Mutating an antibody Fv against a GatB/YqeY domain protein

The starting design is an antibody Fv that sits across a largely helical surface of its target, a GatB/YqeY domain-containing protein from Lactobacillales.

Target sequence: MALLDQLNTDMKVAMKAKDKFKLSVIRMLKAAVQNAEINKGSALSEDEEIELLARELKQRKESEAEFRQADGNAIQTVAKKYLG

Starting design: VH: QVQLQQSDAELVKPGASVKISCKASGYTFTKFPMHWAKQKPEQGLEWIGYIDTAIGSAKYNEKFKGKATLTADKSSSTAYMQLNSLTSEDSAVYFCKREIYDHWGQGTTLTVSS VL: DIQMTQSPASLSVSVGETVTITCRASENIEDELAWYQQKQGKSPQLLVYAADVLEDGVPSRFSGSGSGTQYSLKINSLQSEDFGSYYCQHDYKPPDTFGGGTRLEIK

Binder residues are marked HC (heavy chain) or LC (light chain) and numbered sequentially along each chain. Residues without a chain label belong to the target. Structures and outcomes alike come from comparing computed complexes, not from measurement.

The Fv meets many of the target's positive charges with acids. HC E99, LC D91 and LC D96 surround R27, LC E30 and LC D31 pair with K12, and HC D102 and LC E55 pair with K20. Among the nonpolar contacts, HC F32 lies against K20, F21 and S24, and LC A50 rests on M15. Each mutant is built from and compared with the reference, the best design up to that point.

Q: What do HC F32→W and LC E30→N do?

A: Together they are expected to enhance affinity, and this mutant becomes the reference. In CDR-H1, tryptophan meets the same K20, F21 and S24, probably covering them more fully with its larger ring. In CDR-L1, asparagine gives up a salt bridge to K12 but stays against that lysine and hydrogen bonds to the backbone of N8. Either mutation could be responsible.

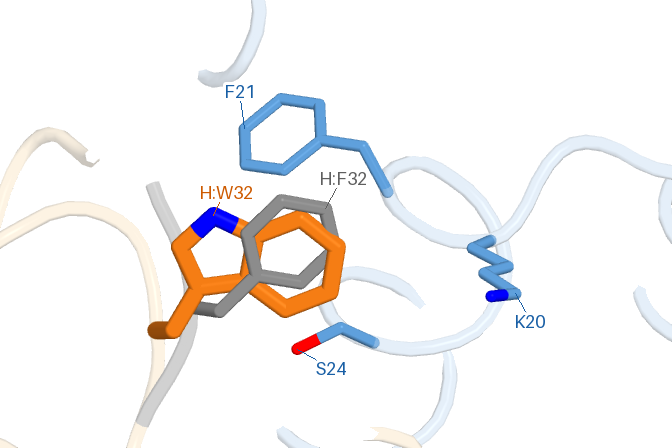
HC F32→W beside target K20, F21 and S24, with the old side chain gray, the new one orange and the target's residues blue. Throughout, dashed lines are the polar contacts of just the one model drawn; the text follows the consensus of the predictions, so the two can differ.

Q: How about HC E99→D with HC I100→D, in CDR-H3?

A: The pair is computed to be favorable and is carried forward. The shorter HC D99 keeps the salt bridge to R27 and adds hydrogen bonds to S24 and R27. HC D100 gives up most of isoleucine's contact with K20, L23 and S24, while HC Y101 takes over against K20 and L23. The new arrangement seems to outweigh the loss of HC D102's salt bridge to K20.

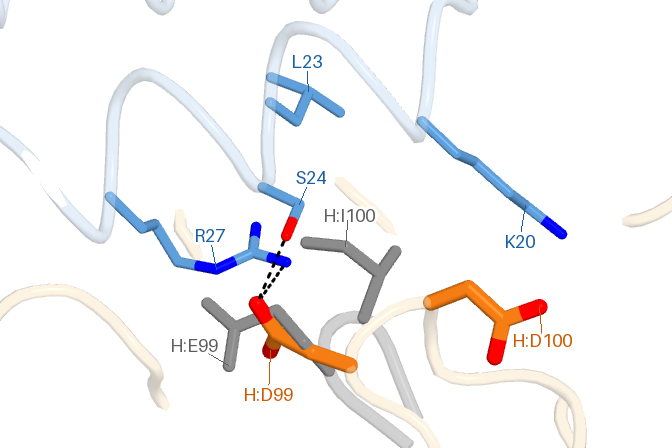
HC E99→D and HC I100→D with target K20, L23, S24 and R27.

Q: What happens with HC Y50→N and LC V53→A?

A: Predicted affinity is about the same, so the reference stays. HC Y50 only grazes A31, so asparagine has little to lose there, and LC A53 still reaches K18 as valine does.

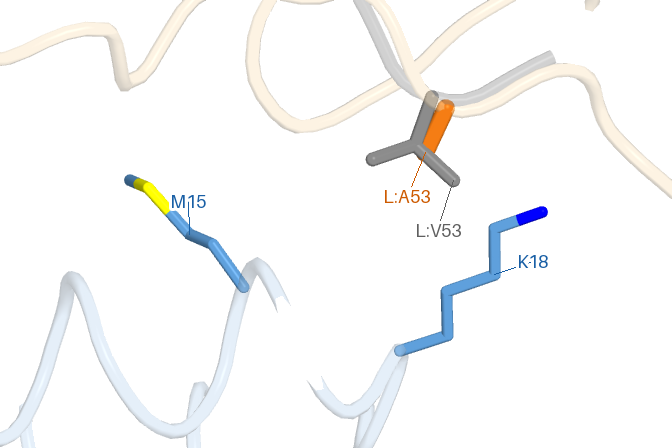
LC V53→A near target M15 and K18.

Q: And HC S57→N, in CDR-H2?

A: This is computed to be neutral and is not kept. Neither serine nor asparagine makes a lasting contact with the target, which likely explains the indifference.

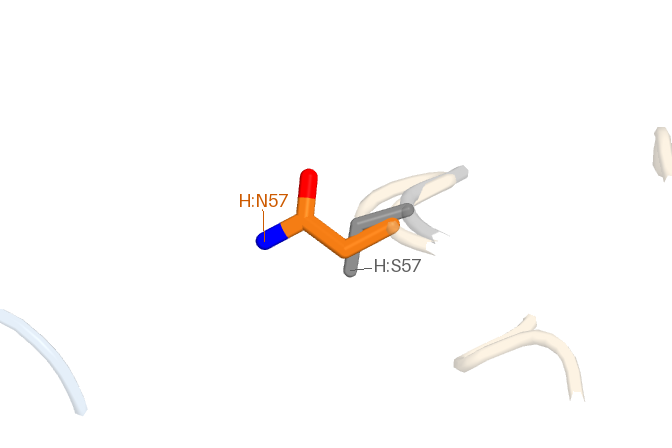
HC S57→N, with no target residue close enough to draw.

Q: What comes of LC D31→F and LC A50→P?

A: They are expected to reduce affinity sharply. Both positions still touch M15, but phenylalanine cannot replace aspartate's salt bridge to K12, and HC Y101 comes away from K20 and L23. Proline may also strain CDR-L2, though its effect cannot be separated from the lost charge.

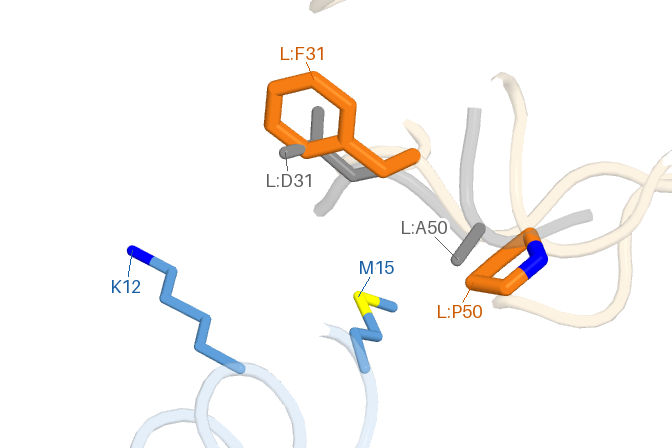
LC D31→F and LC A50→P with target K12 and M15.

Q: What does the framework mutation LC Y49→E do?

A: It is computed to be unfavorable. Glutamate forms salt bridges with K20 and R27, but the tyrosine's contact with K20 and L23 goes, as does that of HC Y101. The ring's cover over leucine and the lysine's hydrocarbon stem appears to be worth more than extra ion pairs.

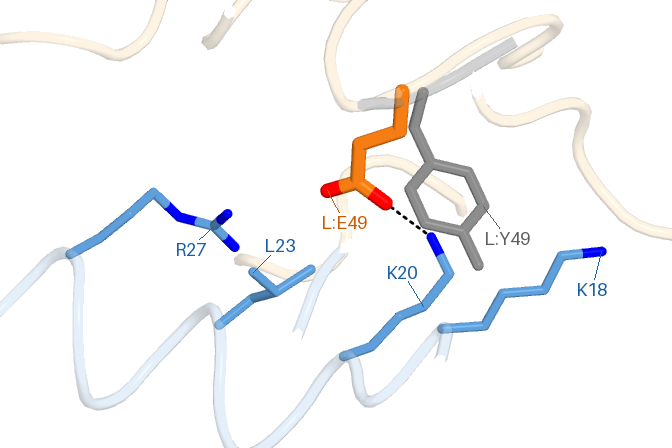
LC Y49→E among target K18, K20, L23 and R27.

Q: How do HC D99→Y and LC D31→I fare?

A: The combination is computed to be strongly unfavorable. HC Y99 lies against S24 and R27 and hydrogen bonds to the arginine, while LC I31 keeps contact with M15. Neither is charged, however, so salt bridges to R27 and K12 disappear together, a plausible cause of the large drop.

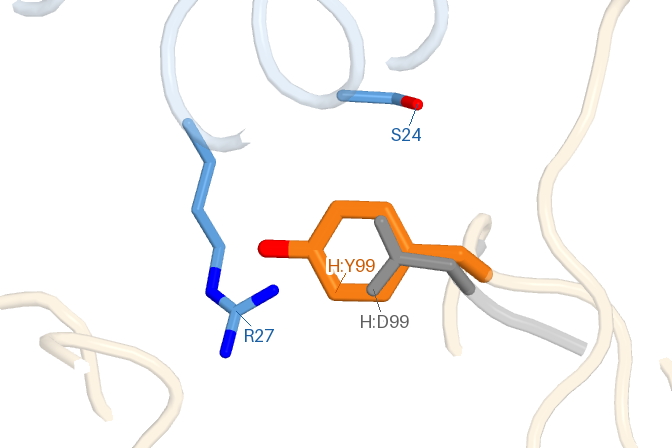
HC D99→Y beside target S24 and R27.

Q: What about HC K59→L with LC Y92→W?

A: Affinity is expected to fall. LC W92 keeps the backbone hydrogen bond to K30 and adds contact with N8 and K30. HC L59 cannot make lysine's hydrogen bond to N35 and only brushes A31 and N35, while HC Y101 leaves L23. These losses may outweigh what the larger ring adds.

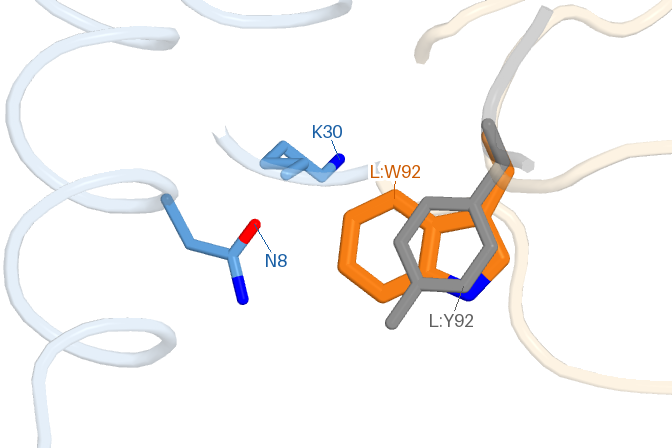
LC Y92→W with target N8 and K30.

Q: What follows from LC N30→D and LC D91→Y?

A: A large reduction in affinity is predicted. LC D30 trades the hydrogen bond to N8 for a salt bridge to K12, but its neighbor LC D31 loses its own bridge to that lysine. LC Y91 still touches R27 without offering it a negative charge. Either change could contribute.

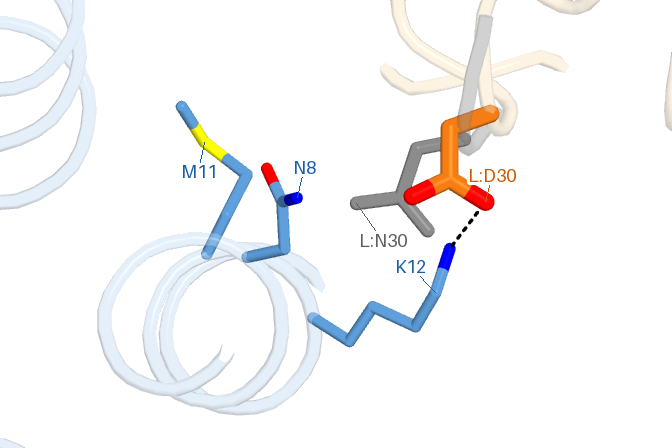
LC N30→D near target N8, M11 and K12.

Q: What is the effect of HC T28→D and LC K93→W?

A: They are computed to make little difference, and neither is kept. HC D28 meets F67, where threonine only skims R68, and LC W93 reaches L4 as well as Q34. The contacts do not explain why the added surface brings no gain.

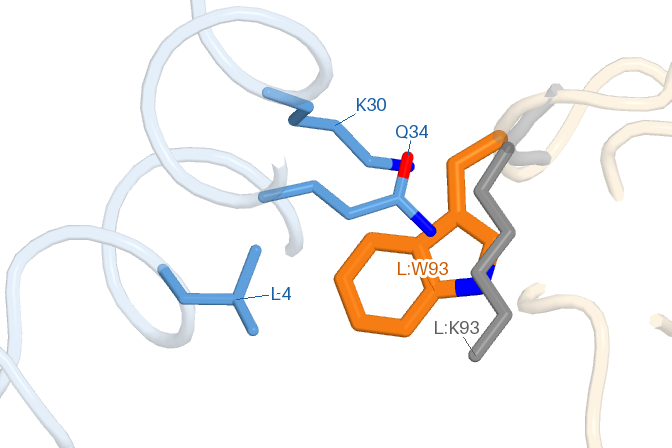
LC K93→W with target L4, K30 and Q34.

Q: How does HC D102→I compare?

A: Predicted affinity hardly moves, and the reference stands. This aspartate has already lost its salt bridge to K20 in the reference. Like the isoleucine, it makes only glancing contact there, so its charge seems dispensable.

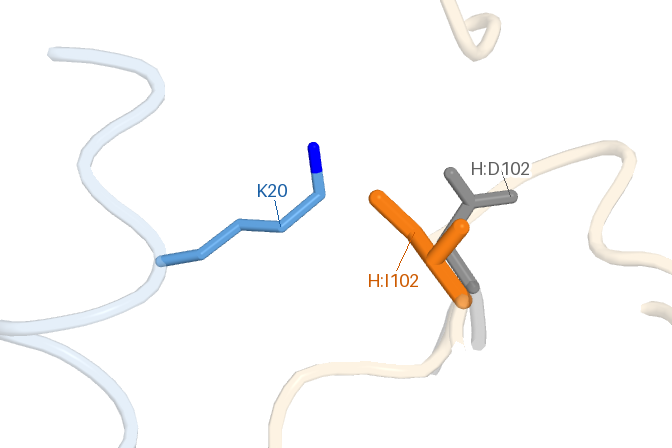
HC D102→I near target K20.

Q: What does LC N30→Y do?

A: It is expected to reduce affinity. Tyrosine loses the hydrogen bond to the backbone of N8 and only brushes M15, and LC D31 no longer pairs with K12. The ring probably fits this polar spot less well than the compact amide.

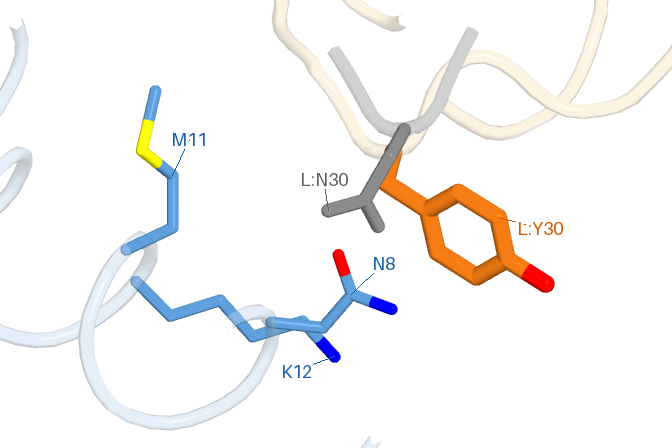
LC N30→Y near target N8, M11 and K12.

Q: And LC Y92→M with LC K93→V, in CDR-L3?

A: This mutant is computed to be highly unfavorable. In the reference, LC Y92 makes a backbone hydrogen bond to K30 and LC K93 lies against Q34. The mutant cannot be placed reliably on the target, so there are no new contacts to explain the result.

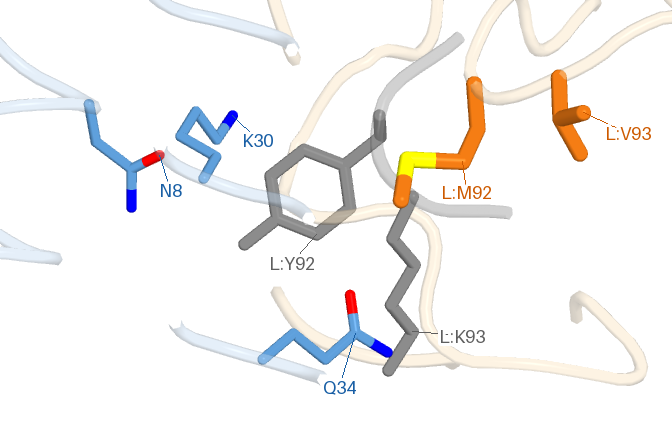
LC Y92→M and LC K93→V with target N8, K30 and Q34.

Q: What happens with LC D96→Y?

A: It is computed to be favorable and becomes the reference. The aspartate's original salt bridge to R27 is no longer a stable contact, whereas tyrosine rests against the arginine. With HC D99 and LC D91 already supplying charge, an aromatic face likely serves R27 better than another acid.

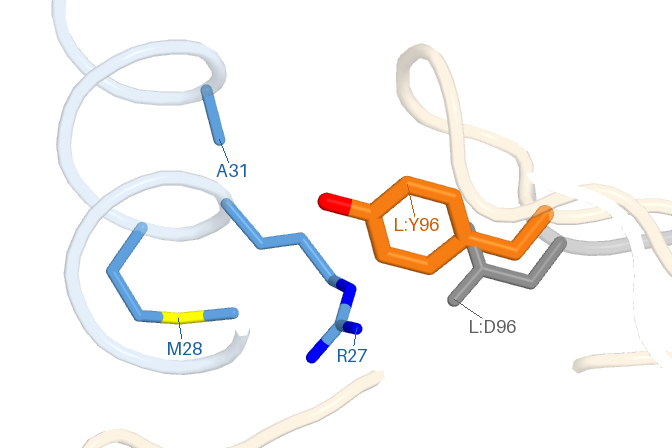
LC D96→Y beside target R27, M28 and A31.

Q: What about HC D99→N with LC Y96→D?

A: Lower affinity is expected. HC N99 hydrogen bonds to S24 and R27 but cannot form a salt bridge, and LC D96 again fails to hold the target. Undoing the tyrosine could account for the decline alone, so the cost of the asparagine is uncertain.

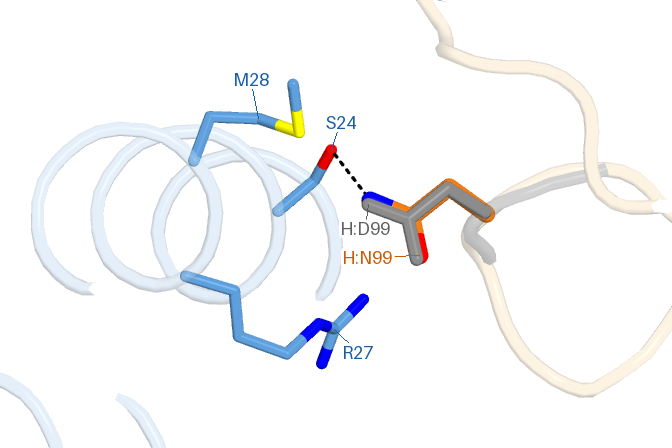
HC D99→N with target S24, R27 and M28.

Q: How do HC T30→L and HC K31→D fare?

A: The pair is computed to be roughly neutral and is set aside. HC L30 gains contact with F67, and HC D31 meets F21 just as lysine does. This part of CDR-H1 appears tolerant, even of a reversed charge.

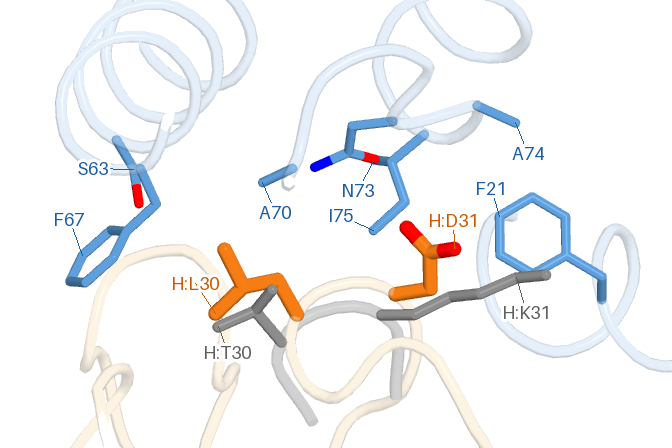
HC K31→D and HC T30→L with target residues including F21, S63 and F67.

Q: What comes of HC W32→V and HC D99→Q?

A: They are expected to reduce affinity. Valine touches F21 but falls short of K20 and S24, both of which tryptophan covers. Glutamine still hydrogen bonds to S24 and lies against R27, but without the salt bridge. The lost bulk and the lost charge may both matter.

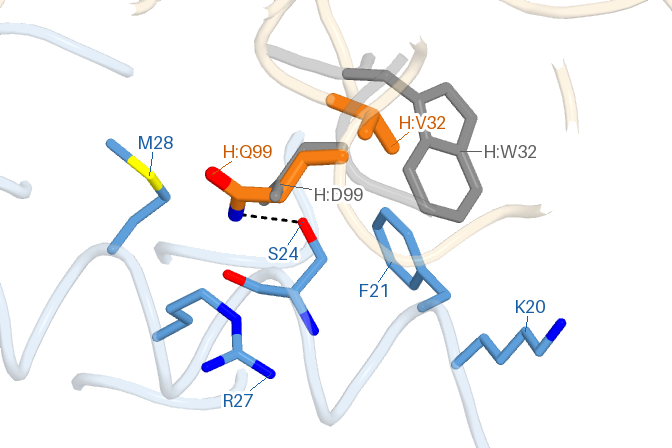
HC D99→Q and HC W32→V with target K20, F21, S24, R27 and M28.

Q: What does LC Y96→I do?

A: The mutation is computed to be unfavorable. Isoleucine does not keep tyrosine's contact with R27, and HC D99 sits less closely against the arginine. Since aspartate also falls short here, the ring's reach and flat face seem to matter more than hydrophobicity alone.

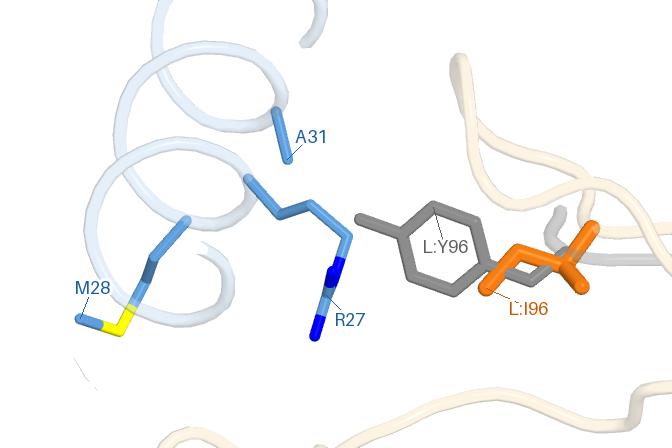
LC Y96→I beside target R27, M28 and A31.

The best design overall carries HC F32→W, HC E99→D, HC I100→D, LC E30→N and LC D96→Y. It is expected to have much higher affinity than the start, and its interface is modelled with confidence.

Final design: VH: QVQLQQSDAELVKPGASVKISCKASGYTFTKWPMHWAKQKPEQGLEWIGYIDTAIGSAKYNEKFKGKATLTADKSSSTAYMQLNSLTSEDSAVYFCKRDDYDHWGQGTTLTVSS VL: DIQMTQSPASLSVSVGETVTITCRASENINDELAWYQQKQGKSPQLLVYAADVLEDGVPSRFSGSGSGTQYSLKINSLQSEDFGSYYCQHDYKPPYTFGGGTRLEIK

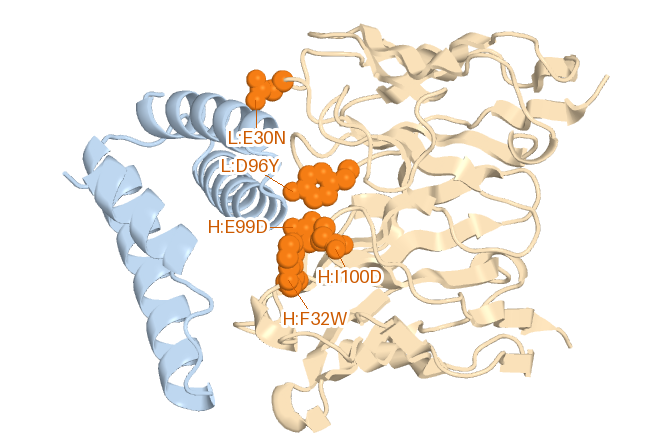
The whole final complex, with the target pale blue, the binder pale orange and the side chains that differ from the start as orange spheres.

For this target, the predictions favor a mix of well-placed acids and aromatic rings. R27 is the hub, best served by aspartates at HC 99 and LC 91 and a tyrosine at LC 96. The patch of K20, F21, L23 and S24 suits broad rings, supplied by HC W32, HC Y101 and LC Y49. Around N8 and K12, the favored pairing is a small amide at LC 30 beside an acid at LC 31. The preferred design also keeps HC K59 on N35, and LC Y92 and LC K93 on K30 and Q34. Much of this support comes from paired mutations, so individual contributions are less certain.

The predictions argue against removing the acids that pair with R27 and K12, trading the rings at LC 49 or LC 96 for an acid, or putting a bulky ring at LC 30. The changes tried at HC 28, 30, 31, 50, 57 and 102 and at LC 53 make little computed difference. On this lysine- and arginine-rich surface, a binder is predicted to do best by covering the long side chains as well as pairing with their charges.